Minibinder design against a bacterial bAvd-like domain-containing protein

Target sequence: MEELPIINRAYEVYKSTADINNHLEKRWRYSLGISLENSVLSLLQELIMAKNAPKPIKASYLIKAQSHLEISVLKLRLFLELKIANETKIFQTQSKLAEIGRMLGGWIKSLNNA

Starting binder sequence: SDDDDEYEERDYFVNIYAFEGGGWPLKLSETKRIRKAKKEFKATVQKARKRAKKLGLKKARIVIVSEDDPNEKAYIVDFDFDLDD

Predicted starting complex, target first:
Amino acid sequence: MEELPIINRAYEVYKSTADINNHLEKRWRYSLGISLENSVLSLLQELIMAKNAPKPIKASYLIKAQSHLEISVLKLRLFLELKIANETKIFQTQSKLAEIGRMLGGWIKSLNNA
Amino acid sequence: SDDDDEYEERDYFVNIYAFEGGGWPLKLSETKRIRKAKKEFKATVQKARKRAKKLGLKKARIVIVSEDDPNEKAYIVDFDFDLDD
């Protein structure tokens, strides 16, 4: 069964956060690093919940996904400010999250129009 | 310059960051298919600058970053629209 594109994109971002964390100094890996990974994992979990949920309650999961997406972008901004991670990887990951955000907005809109 | 020319187009993220609250929140990101060439990057930055101004930003950071290659350095340009008038 083919997975939803938005879920595939969130999984790719999750892999990117693992790569970023792997290159952090030890002091950050089990604090800010895992915190970022967990935020993206939470985004992925809410998207999967929305996929499987009955139509009337999908939007509640998608709204929660929006929050996890926003906090993930915010945490990546913190990584830039602290200069603890590769700048290019952070920009790329923020951009991929922005793509997911557009997909998420479109999904929510489609539920309002149905 | 001719030595900047690559004929193959590649996917790049074009990010617009604002200066707010002492930091640089991301305001907009989009994908553009352009050549890896300084002239292409400069033209792309100018389009993004116009978008940033239309969004009402006072300061903007434009970042062009490869979609797939983390080893290609980001192309970064800052603008202060209060100084550009």

All structures and effects on binding described here are computed predictions, not laboratory measurements.

Variant 1. The edit is Pro70→Asp, in a binder loop where the proline rests against target Lys89. It is predicted to be very harmful. The model finds no reliable bound arrangement, although an acid beside a lysine might look attractive. Proline probably supplies a nonpolar surface and a fixed loop shape that aspartate cannot replace.

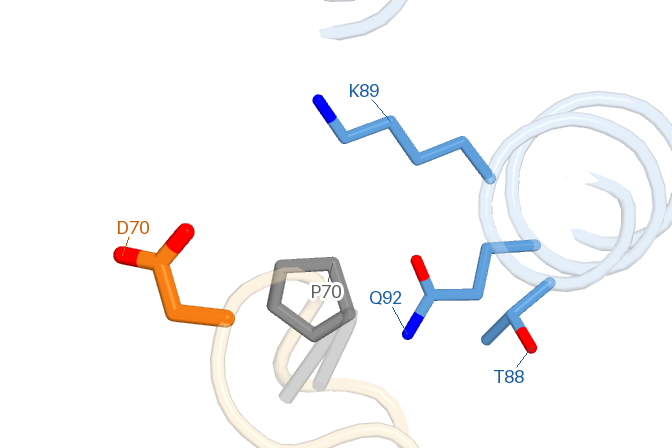
Pro70→Asp near target Thr88, Lys89 and Gln92, overlaid on the parent's pose, with the old side chain gray, the new one orange and target residues blue. Only one of the repeated predictions is pictured each time, with dashes for its possible hydrogen bonds; only those that persist from model to model count as bonds in the text.

Variant 2. Two binder strands change, through Pro25→Ala and Val63→Glu. Pro25 lies against target Arg77, and Val63 against target Phe91. The pair is expected to hurt badly, and the binder can no longer be placed with confidence. Burying a charge against an aromatic ring is a plausible cause, though this variant does not separate the edits.

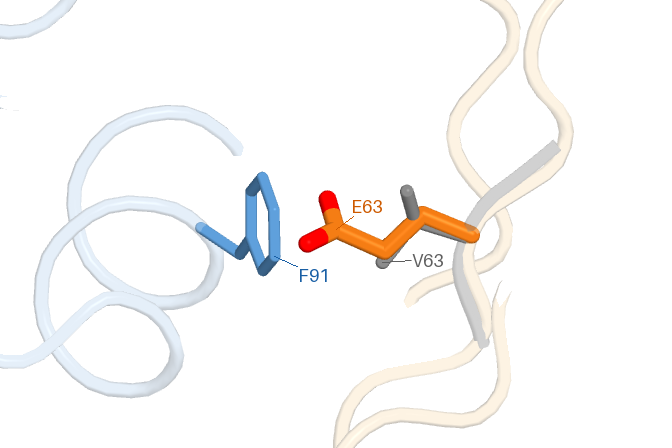
Val63→Glu beside target Phe91, overlaid on the parent's pose.

Variant 3. Val63→Ile is combined with Asp68→Phe. The valine contacts target Phe91, while the loop aspartate only grazes target Gln92. Together they are predicted to be very harmful. Both new residues keep the old contacts, but binder Val65 loses its contact with Gln92. Added bulk at either position may shift the binder's seating.

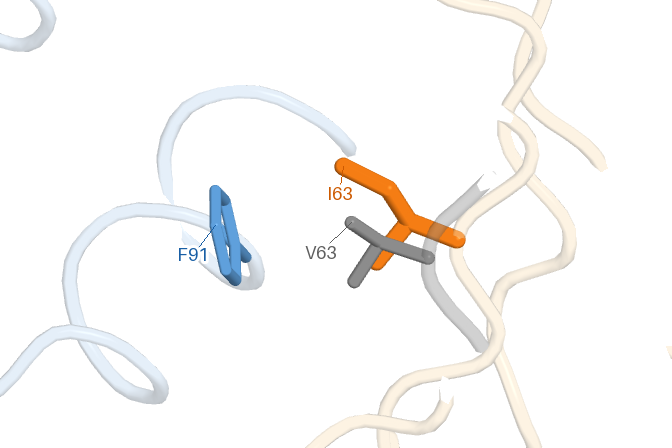
Val63→Ile beside target Phe91.

Variant 4. Tyr17→Val alters a binder strand residue that leans on target Phe91 and hydrogen-bonds to target Gln94. The edit is expected to hurt greatly. No dependable complex emerges, probably because valine has neither the reach of the ring nor a hydroxyl to bond with.

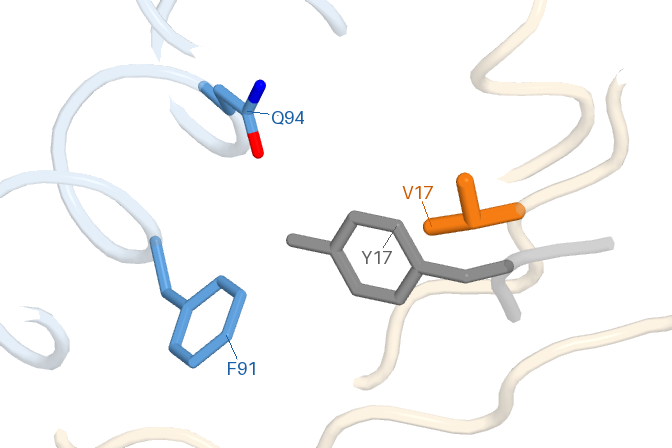
Tyr17→Val with target Phe91 and Gln94.

Variant 5. The edits are Val65→Asn and Ser66→Arg, neighbors on a binder strand. Val65 touches target Phe91 and Gln92, and Ser66 makes a backbone hydrogen bond to Gln92. This combination is predicted to be severely harmful, leaving the binding position uncertain. Asparagine may be too polar for the surface of Phe91, or arginine too large for so close an approach.

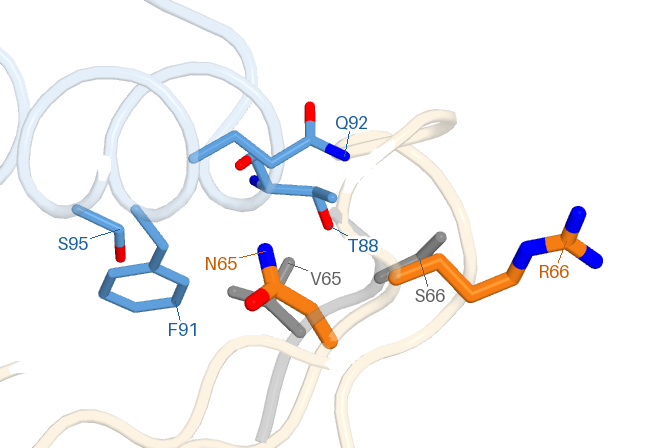
Val65→Asn and Ser66→Arg near target Thr88, Phe91, Gln92 and Ser95, overlaid on the parent's pose.

Variant 6. Phe13→Val comes with Glu30→Asp. The strand phenylalanine spreads over target Gln92, Ser95, Lys96 and Glu99, whereas the loop glutamate just brushes target Arg102. The edits are expected to hurt a great deal, and the model settles on no clear complex. Losing the broad ring seems the likelier cause, but the effects are not separated.

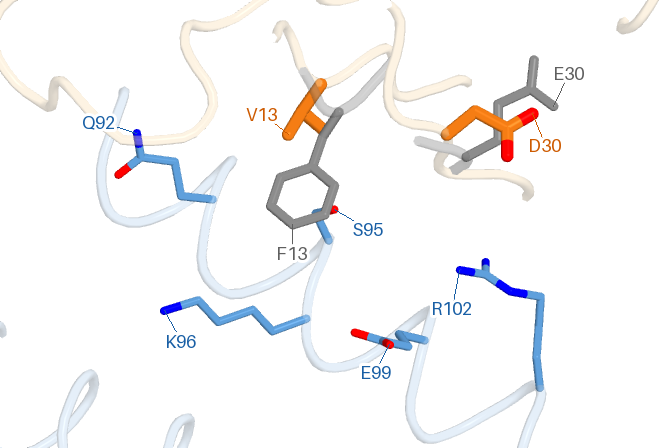
Phe13→Val and Glu30→Asp with target Gln92, Ser95, Lys96, Glu99 and Arg102.

Variant 7. Pro25→Ala is made alone, replacing the strand proline that contacts target Arg77. It is predicted to be helpful, and this variant becomes the parent sequence. Alanine hardly reaches Arg77, but binder Glu20 gains a backbone hydrogen bond to that arginine. Removing the proline may let the neighboring strands relax into a better position. The result also points to Val63→Glu as the source of the damage in variant 2.

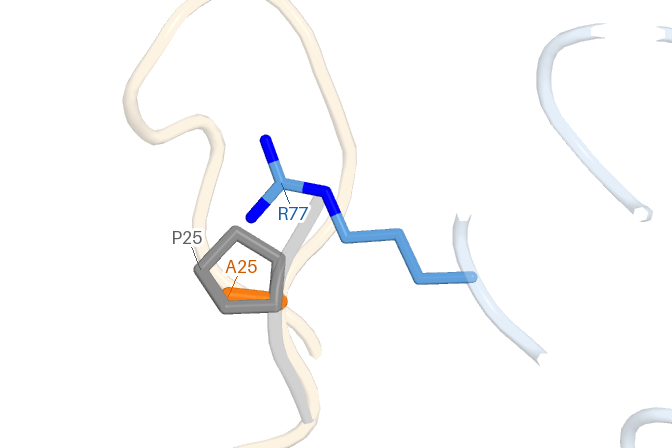
Pro25→Ala beside target Arg77.

Variant 8. Ser29→Gly removes the side chain of a binder loop residue whose backbone hydrogen-bonds to target Arg102. The edit is expected to hurt, so it is dropped. The backbone bond survives and binder Leu26 gains contact with target Val73, so the contacts do not explain the result. Glycine may make the loop too flexible.

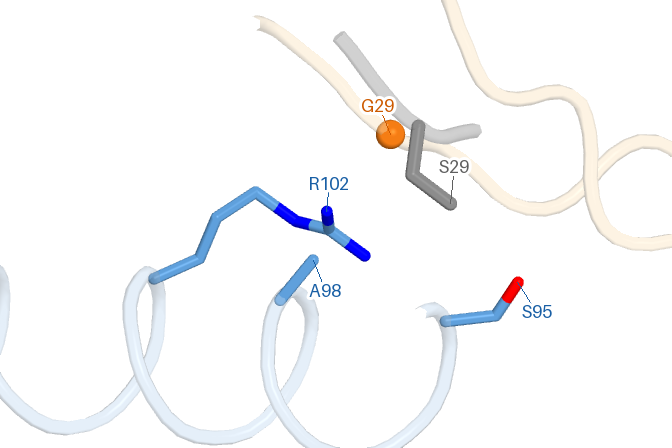
Ser29→Gly near target Ser95, Ala98 and Arg102.

Variant 9. Phe19→Tyr adds a hydroxyl to a binder strand residue with no lasting target contact. The change is predicted to be harmless, with no real gain, and is not kept. Tyrosine also stays clear of the target, which probably leaves the hydroxyl nothing to contribute.

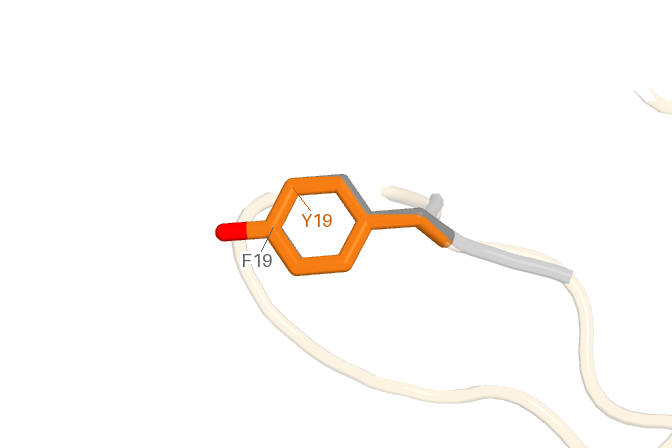
Phe19→Tyr, with no target residue close enough to draw.

Variant 10. Glu40→Asn removes a charge from a binder helix, at a position that does not engage the target. It is expected neither to help nor to hurt, and the parent sequence stays. Asparagine makes no persistent contact either, so this charge seems unimportant to the interface.

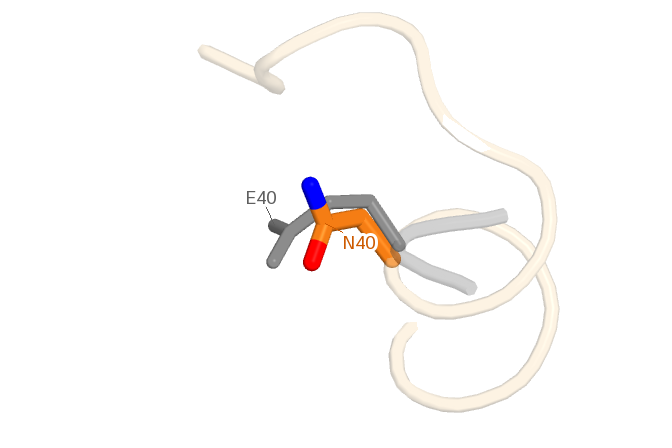
Glu40→Asn, with no target residue near enough to show.

Variant 11. Ala25→Asp puts an acid where the binder's alanine skims target Arg77. This edit is predicted to be harmless but no improvement, and Ala25 is retained. Aspartate makes only the same glancing contact, with no salt bridge. Since both residues fare alike, the earlier gain probably comes from removing proline.

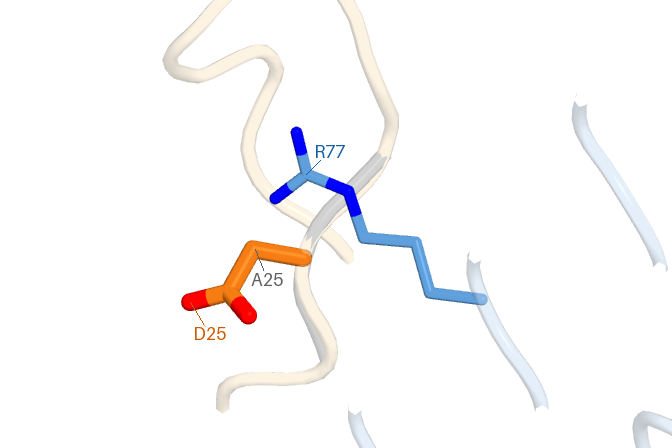
Ala25→Asp beside target Arg77.

Variant 12. Lys36→Ile is paired with Ala74→Tyr. Lys36 sits on a binder strand without steady target contact, and Ala74, in a loop, touches target Phe91. The pair is expected to help, and both edits enter the parent sequence. Ile36 remains out of contact, while Tyr74 lies against target Glu87, Thr88 and Phe91 and hydrogen-bonds to Glu87. Elsewhere, binder Leu26 picks up target Val73, and binder Leu28 picks up target Leu69 and Val73. Binder Phe13 loses target Gln92, the backbone bond from binder Ser29 to target Arg102 disappears, and binder Glu67 no longer sits near the like charge of target Glu99. The tyrosine's wider coverage is the likely benefit, although neither edit is tested alone.

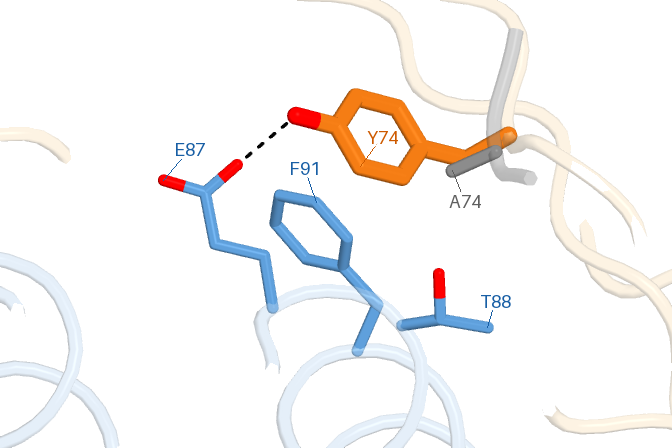
Ala74→Tyr with target Glu87, Thr88 and Phe91.

Variant 13. Phe13→Ile replaces the binder ring that now covers target Ser95, Lys96 and Glu99. The edit is predicted to be very harmful, and no trustworthy docking is found. Together with variant 6, this suggests that a branched aliphatic side chain cannot stand in for a flat ring across this stretch of helix.

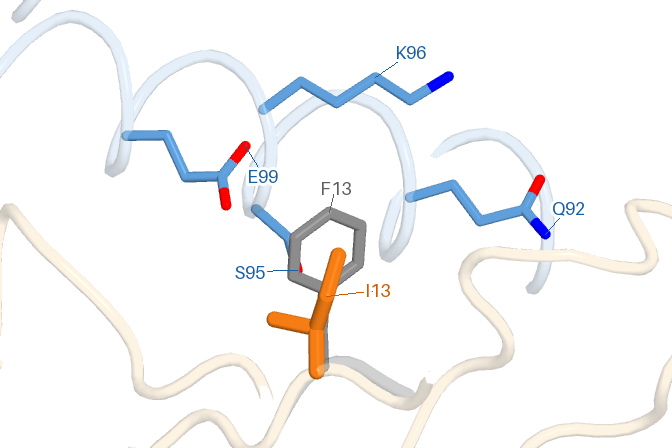
Phe13→Ile near target Gln92, Ser95, Lys96 and Glu99, overlaid on the parent's pose.

Variant 14. Tyr74→Pro changes the binder loop residue that bonds to target Glu87 and covers Thr88 and Phe91. It is expected to hurt sharply. Proline still touches Thr88 and Phe91 but loses Glu87, and binder Leu26 leaves target Val73 and Gln94. Binder Glu20 trades its backbone bond to target Arg77 for a salt bridge, binder Trp24 meets target Glu81, and binder Leu28 meets Gln94. These new contacts apparently cannot offset the missing tyrosine and, perhaps, a distorted loop.

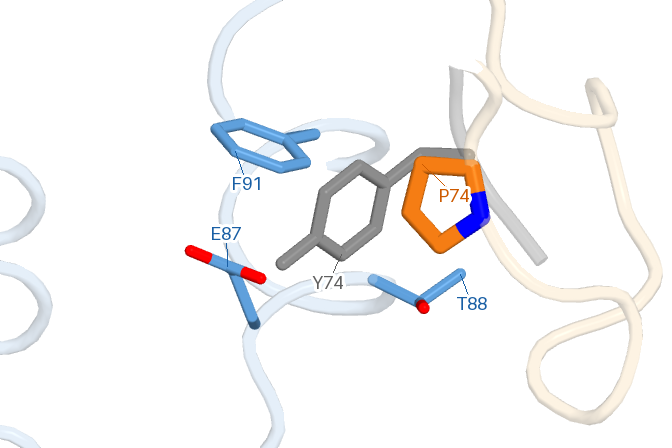
Tyr74→Pro with target Glu87, Thr88 and Phe91.

Variant 15. Val63→Ile is now made alone, at the binder strand position touching target Phe91. Small as it is, the edit is predicted to be highly harmful. Isoleucine keeps the Phe91 contact, but binder Leu26 loses target Val73, and binder Leu28 loses both Leu69 and Val73. The extra carbon may wedge the sheet away from the target, which would also fit variant 3.

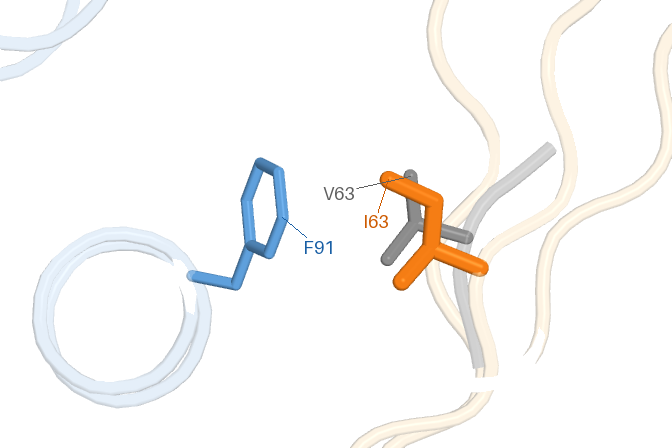
Val63→Ile next to target Phe91.

Variant 16. Tyr17→Val and Tyr74→Leu replace binder tyrosines that both contact target Phe91. Tyr17 also bonds to target Gln94, while Tyr74 bonds to target Glu87 and touches Thr88. The edits are expected to hurt severely, and the modelled complex becomes unreliable. Neither replacement offers a ring or a hydroxyl. Tyr17→Val is already very damaging alone in variant 4, so the leucine's share is unknown.

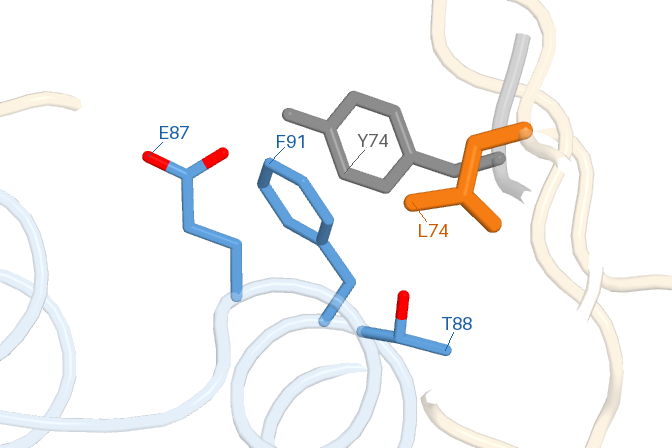
Tyr74→Leu near target Glu87, Thr88 and Phe91, overlaid on the parent's pose.

The best design is variant 12, carrying Pro25→Ala, Lys36→Ile and Ala74→Tyr. It is predicted to be far better than the starting binder, with a confidently modelled interface.

Final binder sequence: SDDDDEYEERDYFVNIYAFEGGGWALKLSETKRIRIAKKEFKATVQKARKRAKKLGLKKARIVIVSEDDPNEKYYIVDFDFDLDD

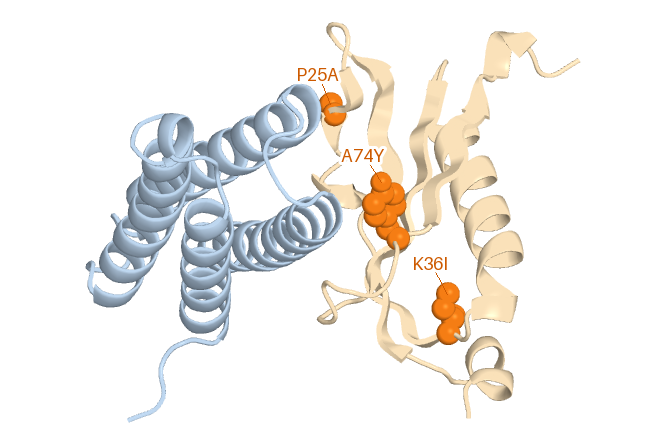
The whole final complex, with the target pale blue, the binder pale orange and side chains that differ from the start as orange spheres.

The predictions favor a close-fitting, largely nonpolar cluster around target Phe91, formed by binder Tyr17, Val63, Val65 and Tyr74. The tyrosines suit this site because they combine ring contact with hydrogen bonds, Tyr17 to target Gln94 and Tyr74 to target Glu87. Position 63 favors valine, with even isoleucine apparently too large. The model also prefers an aromatic ring at binder position 13, over target Ser95, Lys96 and Glu99, and proline at position 70, against target Lys89.

Around this core, binder Leu26 and Leu28 cover the nonpolar target patch of Leu69, Val73 and Ala98. Backbone hydrogen bonds link binder Ser66 and Asp69 to target Gln92, and binder Glu20 to target Arg77. Binder Asn15 bonds to target Ser95, and binder Arg33 pairs with target Glu99, though it also lies near the like charge of target Arg9. These supporting contacts are mostly untested individually.

The predictions argue against shrinking the interface aromatics, putting charged or polar residues in place of the valines on target Phe91, and using glycine at binder position 29 or proline at 25 or 74. An opposite charge nearby is not enough to make an acid useful, and the edits tried alone away from the target, at binder positions 19 and 40, bring no predicted gain.